# A miniprotein on the PRD domain of CsiE

The PRD domain of the *Escherichia coli* stationary phase-inducible protein CsiE presents a largely helical surface, where aliphatic and aromatic side chains lie among glutamates and glutamines. An 80-residue binder covers this surface with helices and loops. All structures and binding outcomes here are computer predictions, not measurements.

Target sequence: QRDRQLRQSIKRLVNHFRELGNVRFYDEQGLCDQLYTHLAQALNRSLFAIGIDNTLPEEFARLYPRLVRTTRAALAGFESEYGVHLSDEESGLVAVIFGAWLMQENDL

Starting binder: SFRRLRRDLYRAYERGPEEALRRAIEAAERIDPEFAEVLRRHAEEARGDPGRVANLFLWAVQFLNSKDPSQYSRAIRFFP

Backbone model:
Amino acid sequence: QRDRQLRQSIKRLVNHFRELGNVRFYDEQGLCDQLYTHLAQALNRSLFAIGIDNTLPEEFARLYPRLVRTTRAALAGFESEYGVHLSDEESGLVAVIFGAWLMQENDL
Amino acid sequence: SFRRLRRDLYRAYERGPEEALRRAIEAAERIDPEFAEVLRRHAEEARGDPGRVANLFLWAVQFLNSKDPSQYSRAIRFFP
């Protein structure tokens, strides 16, 4: 039941990102599966407050600022559902995943 | 496919985290050379630090999907 709820939450997250970014994905089920693997683990990490002090999230955000901002905005609903605030590290990894599944405009 | 490569890299990580990280960054370079250089810089500083190695490995493997690397680079540039 928890697994089914997380998968539904991820579908809502993906829909929210699609609306905010006005984008399409190559394979939404594949995207959801990769997000599930990551977010299931990220929620556990957030519960134990494991911190990583590095500049990777900032460096990625400088390369892809809209991707990172759209990801953070899309995550707001997910964070509210679980009562968490994902660190810049965790939200940055979500942004990488979204970026990896984006469909190029006119690629049909 | 990159999905199979990602799976193989996770399996390789269990046997040798630093070698698996090196391989993951090489794969990420085919997709995003600019950020792969960032990852490589951090990997040099992470040598001998299992927590930092694990963190970098996670970043490097998230670029891998089932799609052509050239499509990722083009798609992300059109989503500025």

Each trial is compared with its parent, the best design up to that point.

## The central helix and the C-terminal helix

Trial 1 changes Trp59 to Phe and Phe63 to Leu in the binder's fourth helix. Trp59 lies against target Leu56, Pro57, Phe60, Gly92, Leu93 and Val96 and hydrogen-bonds to Glu89, while binder Phe63 also meets Phe60 and Val96. Predicted affinity decreases sharply, and the parent stays. No reliable binding arrangement emerges. Both replacements are smaller, and phenylalanine lacks the indole NH, so poorer filling and a lost hydrogen bond are plausible causes.

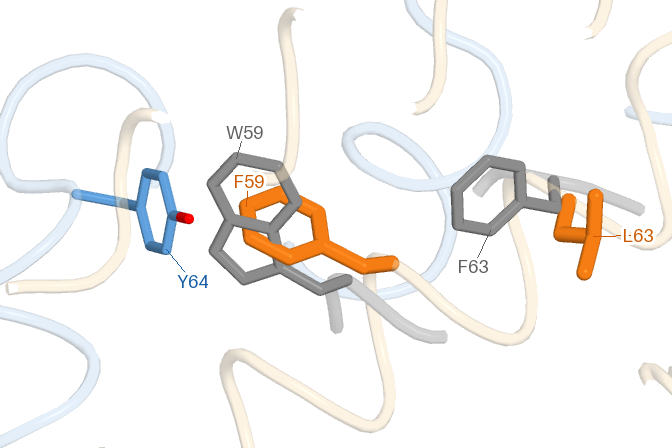
Trp59 to Phe and Phe63 to Leu with target Tyr64, showing old side chains in gray, new ones in orange and the target in blue. Throughout, dashed lines are the polar contacts of just the one model drawn; the text goes by what most predictions agree on, which may be fewer bonds.

Trial 2 changes Phe78 to Arg in the binder's fifth helix, where the ring has no lasting contact with CsiE. The mutation is expected to enhance affinity and is carried forward. Arg78 forms a salt bridge with target Glu105, probably turning an idle hydrophobic position into a useful charge pair.

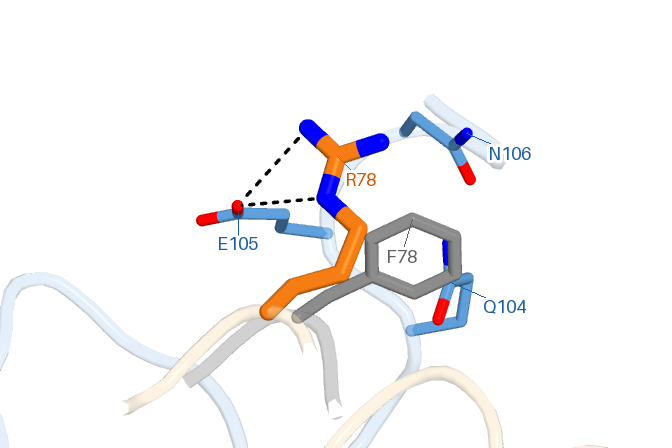
Phe78 to Arg, with target Gln104, Glu105 and Asn106.

## The connecting loop and the helices before it

Trial 3 changes Lys67 to Arg and Gln71 to Glu in the loop after the binder's fourth helix. Lys67 rests against target Tyr26, while Gln71 only grazes Tyr26, Gln104 and Asp107. Predicted affinity is essentially unchanged, so the parent is retained. Arg67 adds a backbone hydrogen bond to Tyr26 and a salt bridge to Asp107, but binder Asn65 loses its bond to target Gln34. Gains and losses may cancel.

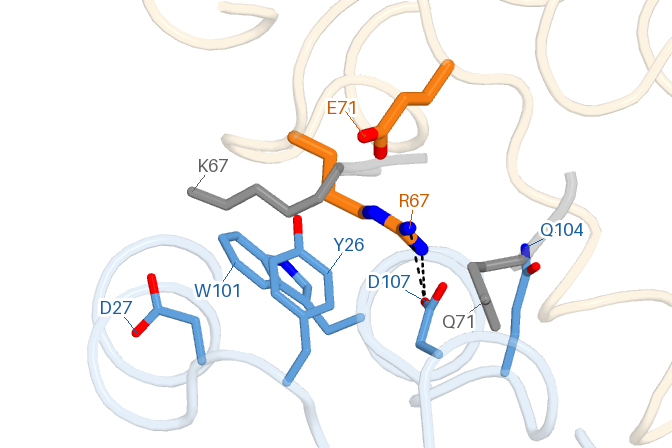
Lys67 to Arg and Gln71 to Glu, with target Tyr26, Asp27, Trp101, Gln104 and Asp107.

Trial 4 pairs His42 to Tyr, in the binder's third helix, with Trp59 to Phe. His42 touches target Leu56 and hydrogen-bonds to Glu59, beside the hydrophobic patch that Trp59 covers. The pair is predicted to impair binding severely and is dropped. The complex cannot be modelled with confidence. Because trial 1 also removes the tryptophan, suspicion falls on that loss, although neither trial isolates it.

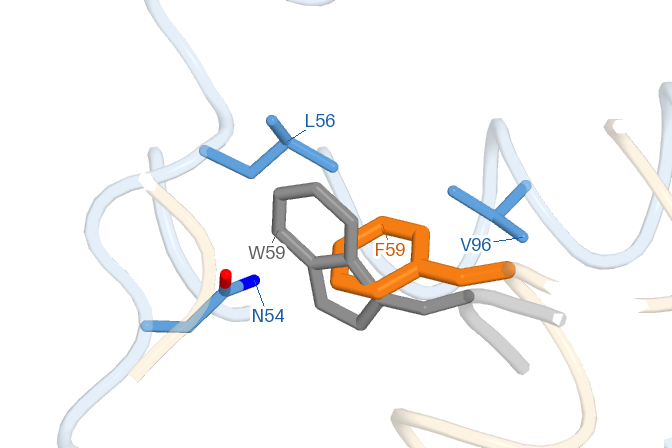
Trp59 to Phe, with target Asn54, Leu56 and Val96.

Trial 5 changes Asn65 to Pro and Lys67 to Arg in the binder loop. Asn65 hydrogen-bonds to target Gln34 and touches Trp101, and Lys67 meets target Tyr26. Predicted affinity increases slightly, and both mutations enter the parent. Pro65 only brushes the target, but binder Ser66 and Arg67 gain backbone hydrogen bonds to Tyr26. Proline may restrain the loop in a suitable shape, though its share cannot be separated from arginine's.

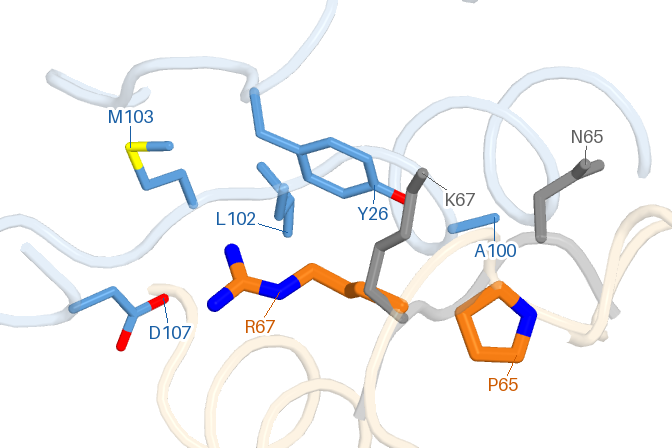
Asn65 to Pro and Lys67 to Arg, with target Tyr26, Ala100, Leu102, Met103 and Asp107.

Trial 6 changes Val38 to Ile and Asn55 to Phe, in the binder's third and fourth helices. Val38 touches target Glu59, while Asn55 meets target Ile52 and hydrogen-bonds to Glu89. The mutations are expected to reduce affinity greatly, and neither is kept. The binder has no dependable placement, so new contacts cannot be assigned. Added bulk and the loss of a donor to Glu89 are possible reasons.

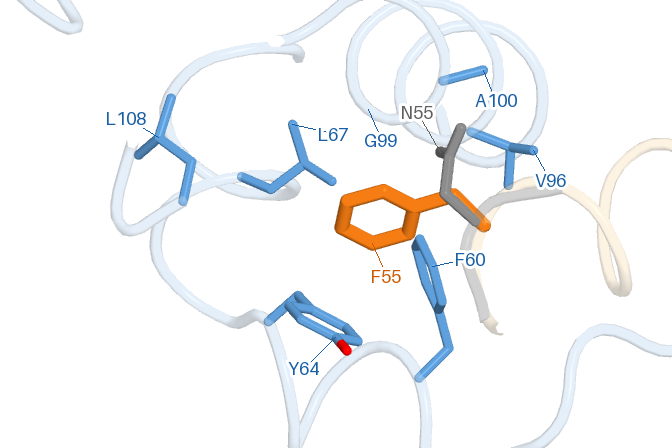
Asn55 to Phe, with target residues including Phe60, Tyr64, Leu67 and Val96.

Trial 7 changes Tyr72 to Gln in the binder loop and Arg74 to Ser in the helix that follows. Tyr72 covers target Gly99 and Ala100, whereas Arg74 scarcely reaches target Gln104. This variant is predicted to improve binding slightly and becomes the parent. Neither new side chain makes a firm contact, but binder Ile31 and Ile76 now meet target Met103, and binder Ser66 hydrogen-bonds to Gln104. The smaller residues may let their neighbors settle against this stretch of CsiE.

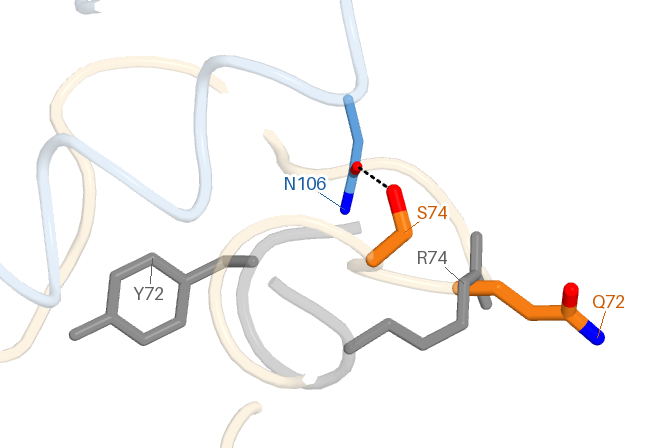
Tyr72 to Gln and Arg74 to Ser, with target Asn106.

Trial 8 applies Val38 to Ile and Asn55 to Phe to the updated parent, where the valine still touches target Glu59 and the asparagine Ile52 and Glu89. Predicted affinity again decreases steeply, and the pair is discarded. Ile38 keeps the Glu59 contact, but the binder is displaced, with Phe55 against target His38, Leu93, Val96 and Ile97. Its Asp32 also loses a hydrogen bond to target Tyr64. The new packing apparently cannot repay the disruption of the parent's arrangement.

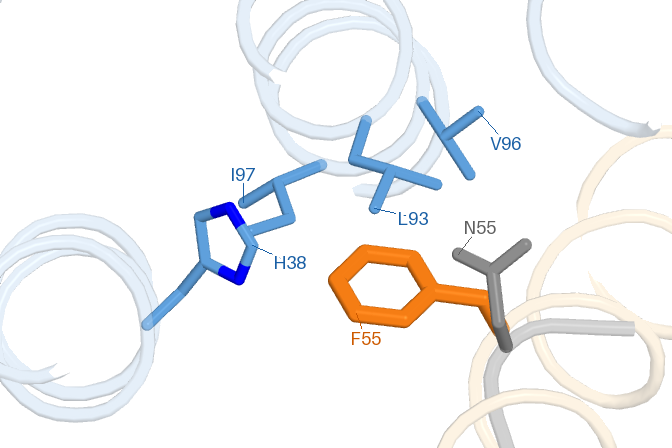
Asn55 to Phe, with target His38, Leu93, Val96 and Ile97.

## From the loop to the binder's tail

Trial 9 changes binder Arg67 to Leu alone. The arginine hydrogen-bonds to target Tyr26 and lies against both that residue and Gln104. The mutation is predicted to impair binding, so arginine stays. Leu67 finds no steady partner, and the binder sits differently. A long polar side chain may help to position the loop in this parent.

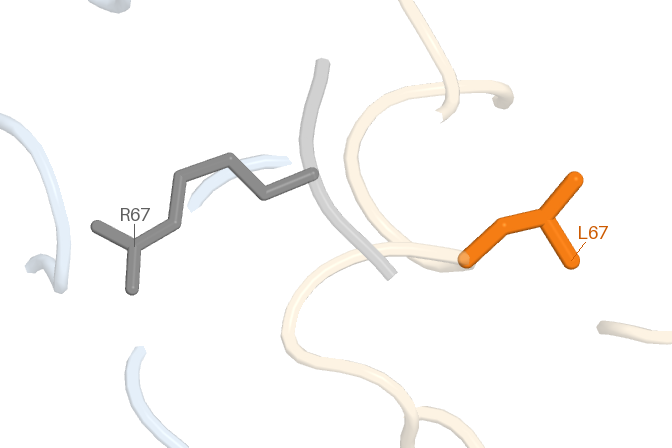
Arg67 to Leu, with no target residue near enough to be drawn.

Trial 10 combines Arg67 to Leu with Ile76 to Leu, removing the same arginine and altering a fifth-helix residue that touches target Tyr64, Gly99 and Met103. Expected affinity stays about level, and the parent stands. Leu67 now reaches target Tyr26, Leu76 retains Tyr64 and Gly99, and binder Gln72 hydrogen-bonds to the target backbone at Ala100 and Leu102. Leu76 thus seems to offset the cost seen in trial 9, suggesting that the value of Arg67 depends on its surroundings.

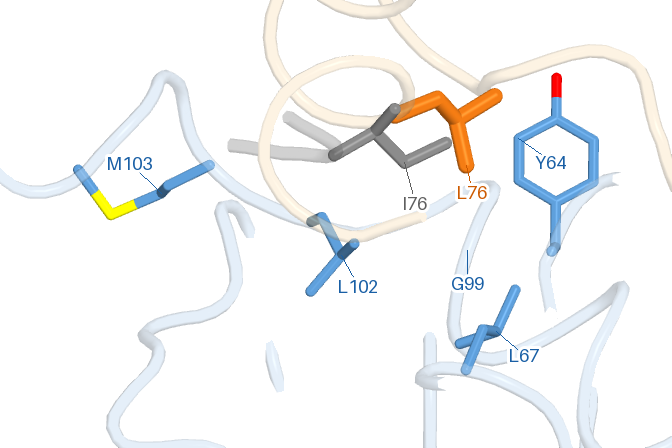
Ile76 to Leu, with target Tyr64, Leu67, Gly99, Leu102 and Met103.

Trial 11 changes Pro69 to Lys, at a binder loop position in only glancing contact with target Met103. Little change in affinity is predicted, and proline is retained. Lys69 skims target Met103 and Asp107 without forming a salt bridge, so it is probably too peripheral to matter much.

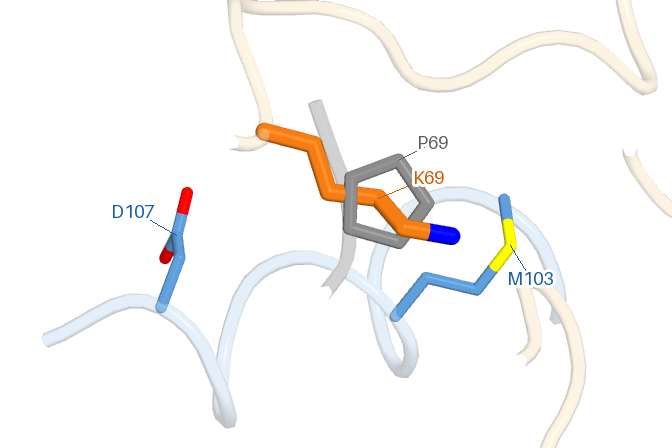
Pro69 to Lys, with target Met103 and Asp107.

Trial 12 changes Ser74 to Gln and Ala75 to Phe in the binder's fifth helix. The serine hardly meets target Asn106, while the alanine sits against Leu102. Together the mutations are expected to reduce affinity, and they are set aside. Gln74 reaches target Gln104, and Phe75 contacts target Tyr64, Leu67, Gly99 and Ala100, but the binder moves and its Ile76 loses Tyr64. The ring may compete for space that Ile76 already uses, although a cost from Gln74 is not excluded.

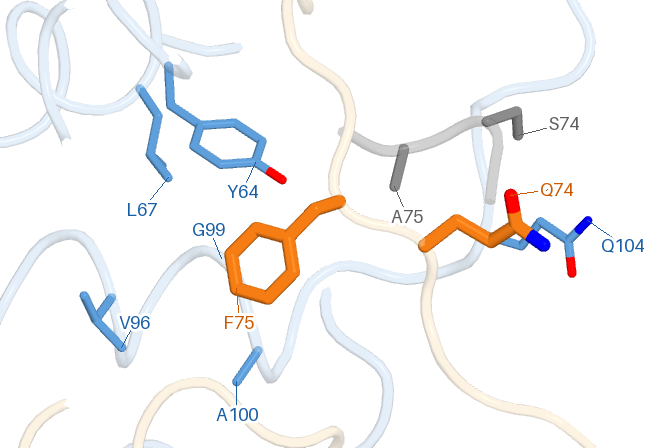
Ser74 to Gln and Ala75 to Phe, with target residues including Tyr64, Leu67, Gly99, Ala100 and Gln104.

Trial 13 changes Gln62 to Leu in the binder's fourth helix and Phe79 to Ile in its tail. Gln62 hydrogen-bonds to target Gln34 and touches Ile97. Phe79 nestles among target Phe17, Gly21, Val23, Arg66, Leu67, Thr70 and Leu102. Predicted affinity decreases slightly, leaving the parent in place. In a rearranged complex, Leu62 meets target His38, Leu93 and Ile97, while Ile79 is out of the pocket and merely grazes target Leu47. The leucine's packing may partly compensate for the missing ring.

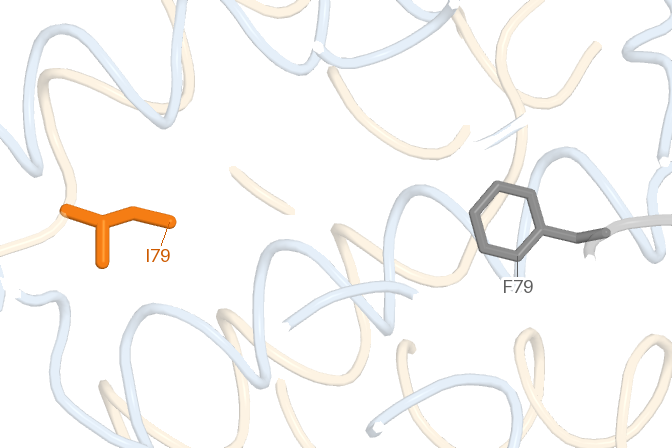
Phe79 to Ile, with no target residue within drawing distance.

Trial 14 changes binder Ser74 to Glu, replacing a residue in faint contact with target Asn106. Predicted binding is much the same, and serine remains. Glu74 has no persistent partner, and the binder repositions so that its Ile31 and Phe63 meet target Leu108. The contacts do not explain why this movement matters so little.

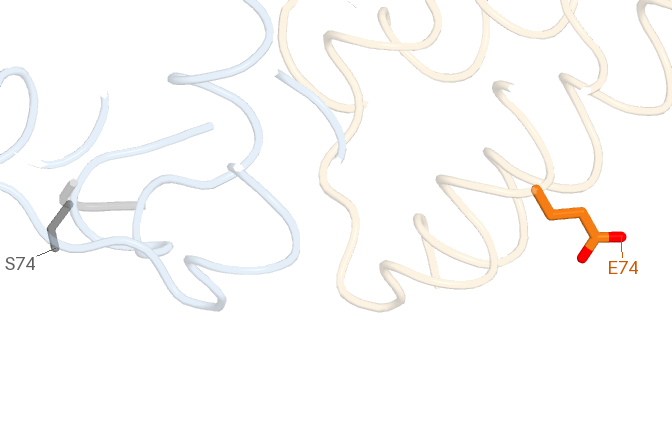
Ser74 to Glu, with no target residue close enough to appear.

## The whole interface

The best design is the variant from trial 7, carrying Asn65 to Pro, Lys67 to Arg, Tyr72 to Gln, Arg74 to Ser and Phe78 to Arg. Its interface is modelled with confidence, and its predicted binding is far better than that of the starting binder.

Final binder: SFRRLRRDLYRAYERGPEEALRRAIEAAERIDPEFAEVLRRHAEEARGDPGRVANLFLWAVQFLPSRDPSQQSSAIRRFP

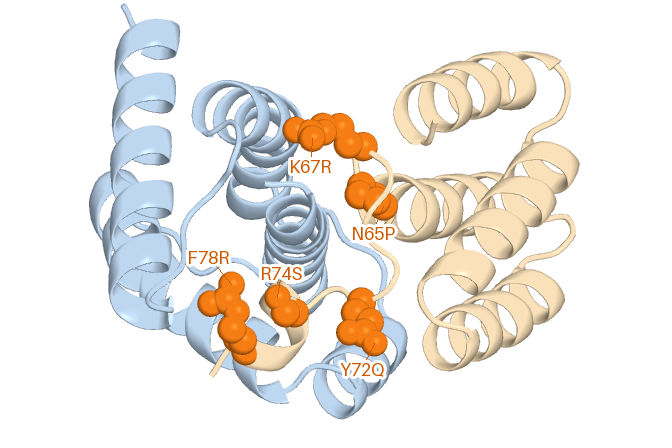
The final complex, with the target pale blue, the binder pale orange and side chains that differ from the start as orange spheres.

The predictions favor a binder with an aromatic core: Trp59, supported by Phe35 and Phe63, over the target surface around Leu56, Phe60 and Val96. Beside it they favor retaining polar partners, with binder Arg41 and His42 facing target Glu59, Asn55 facing Glu89, and Gln62 facing Gln34. These preferences rest on modelled contacts and paired mutations, so individual contributions remain uncertain.

Toward the binder's C-terminus, the clearest preference is for Arg78 opposite target Glu105. The favored arrangement also has a small residue at binder position 75, an aliphatic one at 76 and an aromatic ring at 79. In the loop, Pro65 with Arg67 brings a slight predicted benefit, as does Gln72 with nearby Ser74, while positions 69 and 74 tolerate a charged replacement. The changes to avoid are shrinking the central aromatics, placing Leu at 67 on its own, and combinations that put a bulky ring at 55 or 75, where new hydrophobic contacts come at the expense of the existing fit.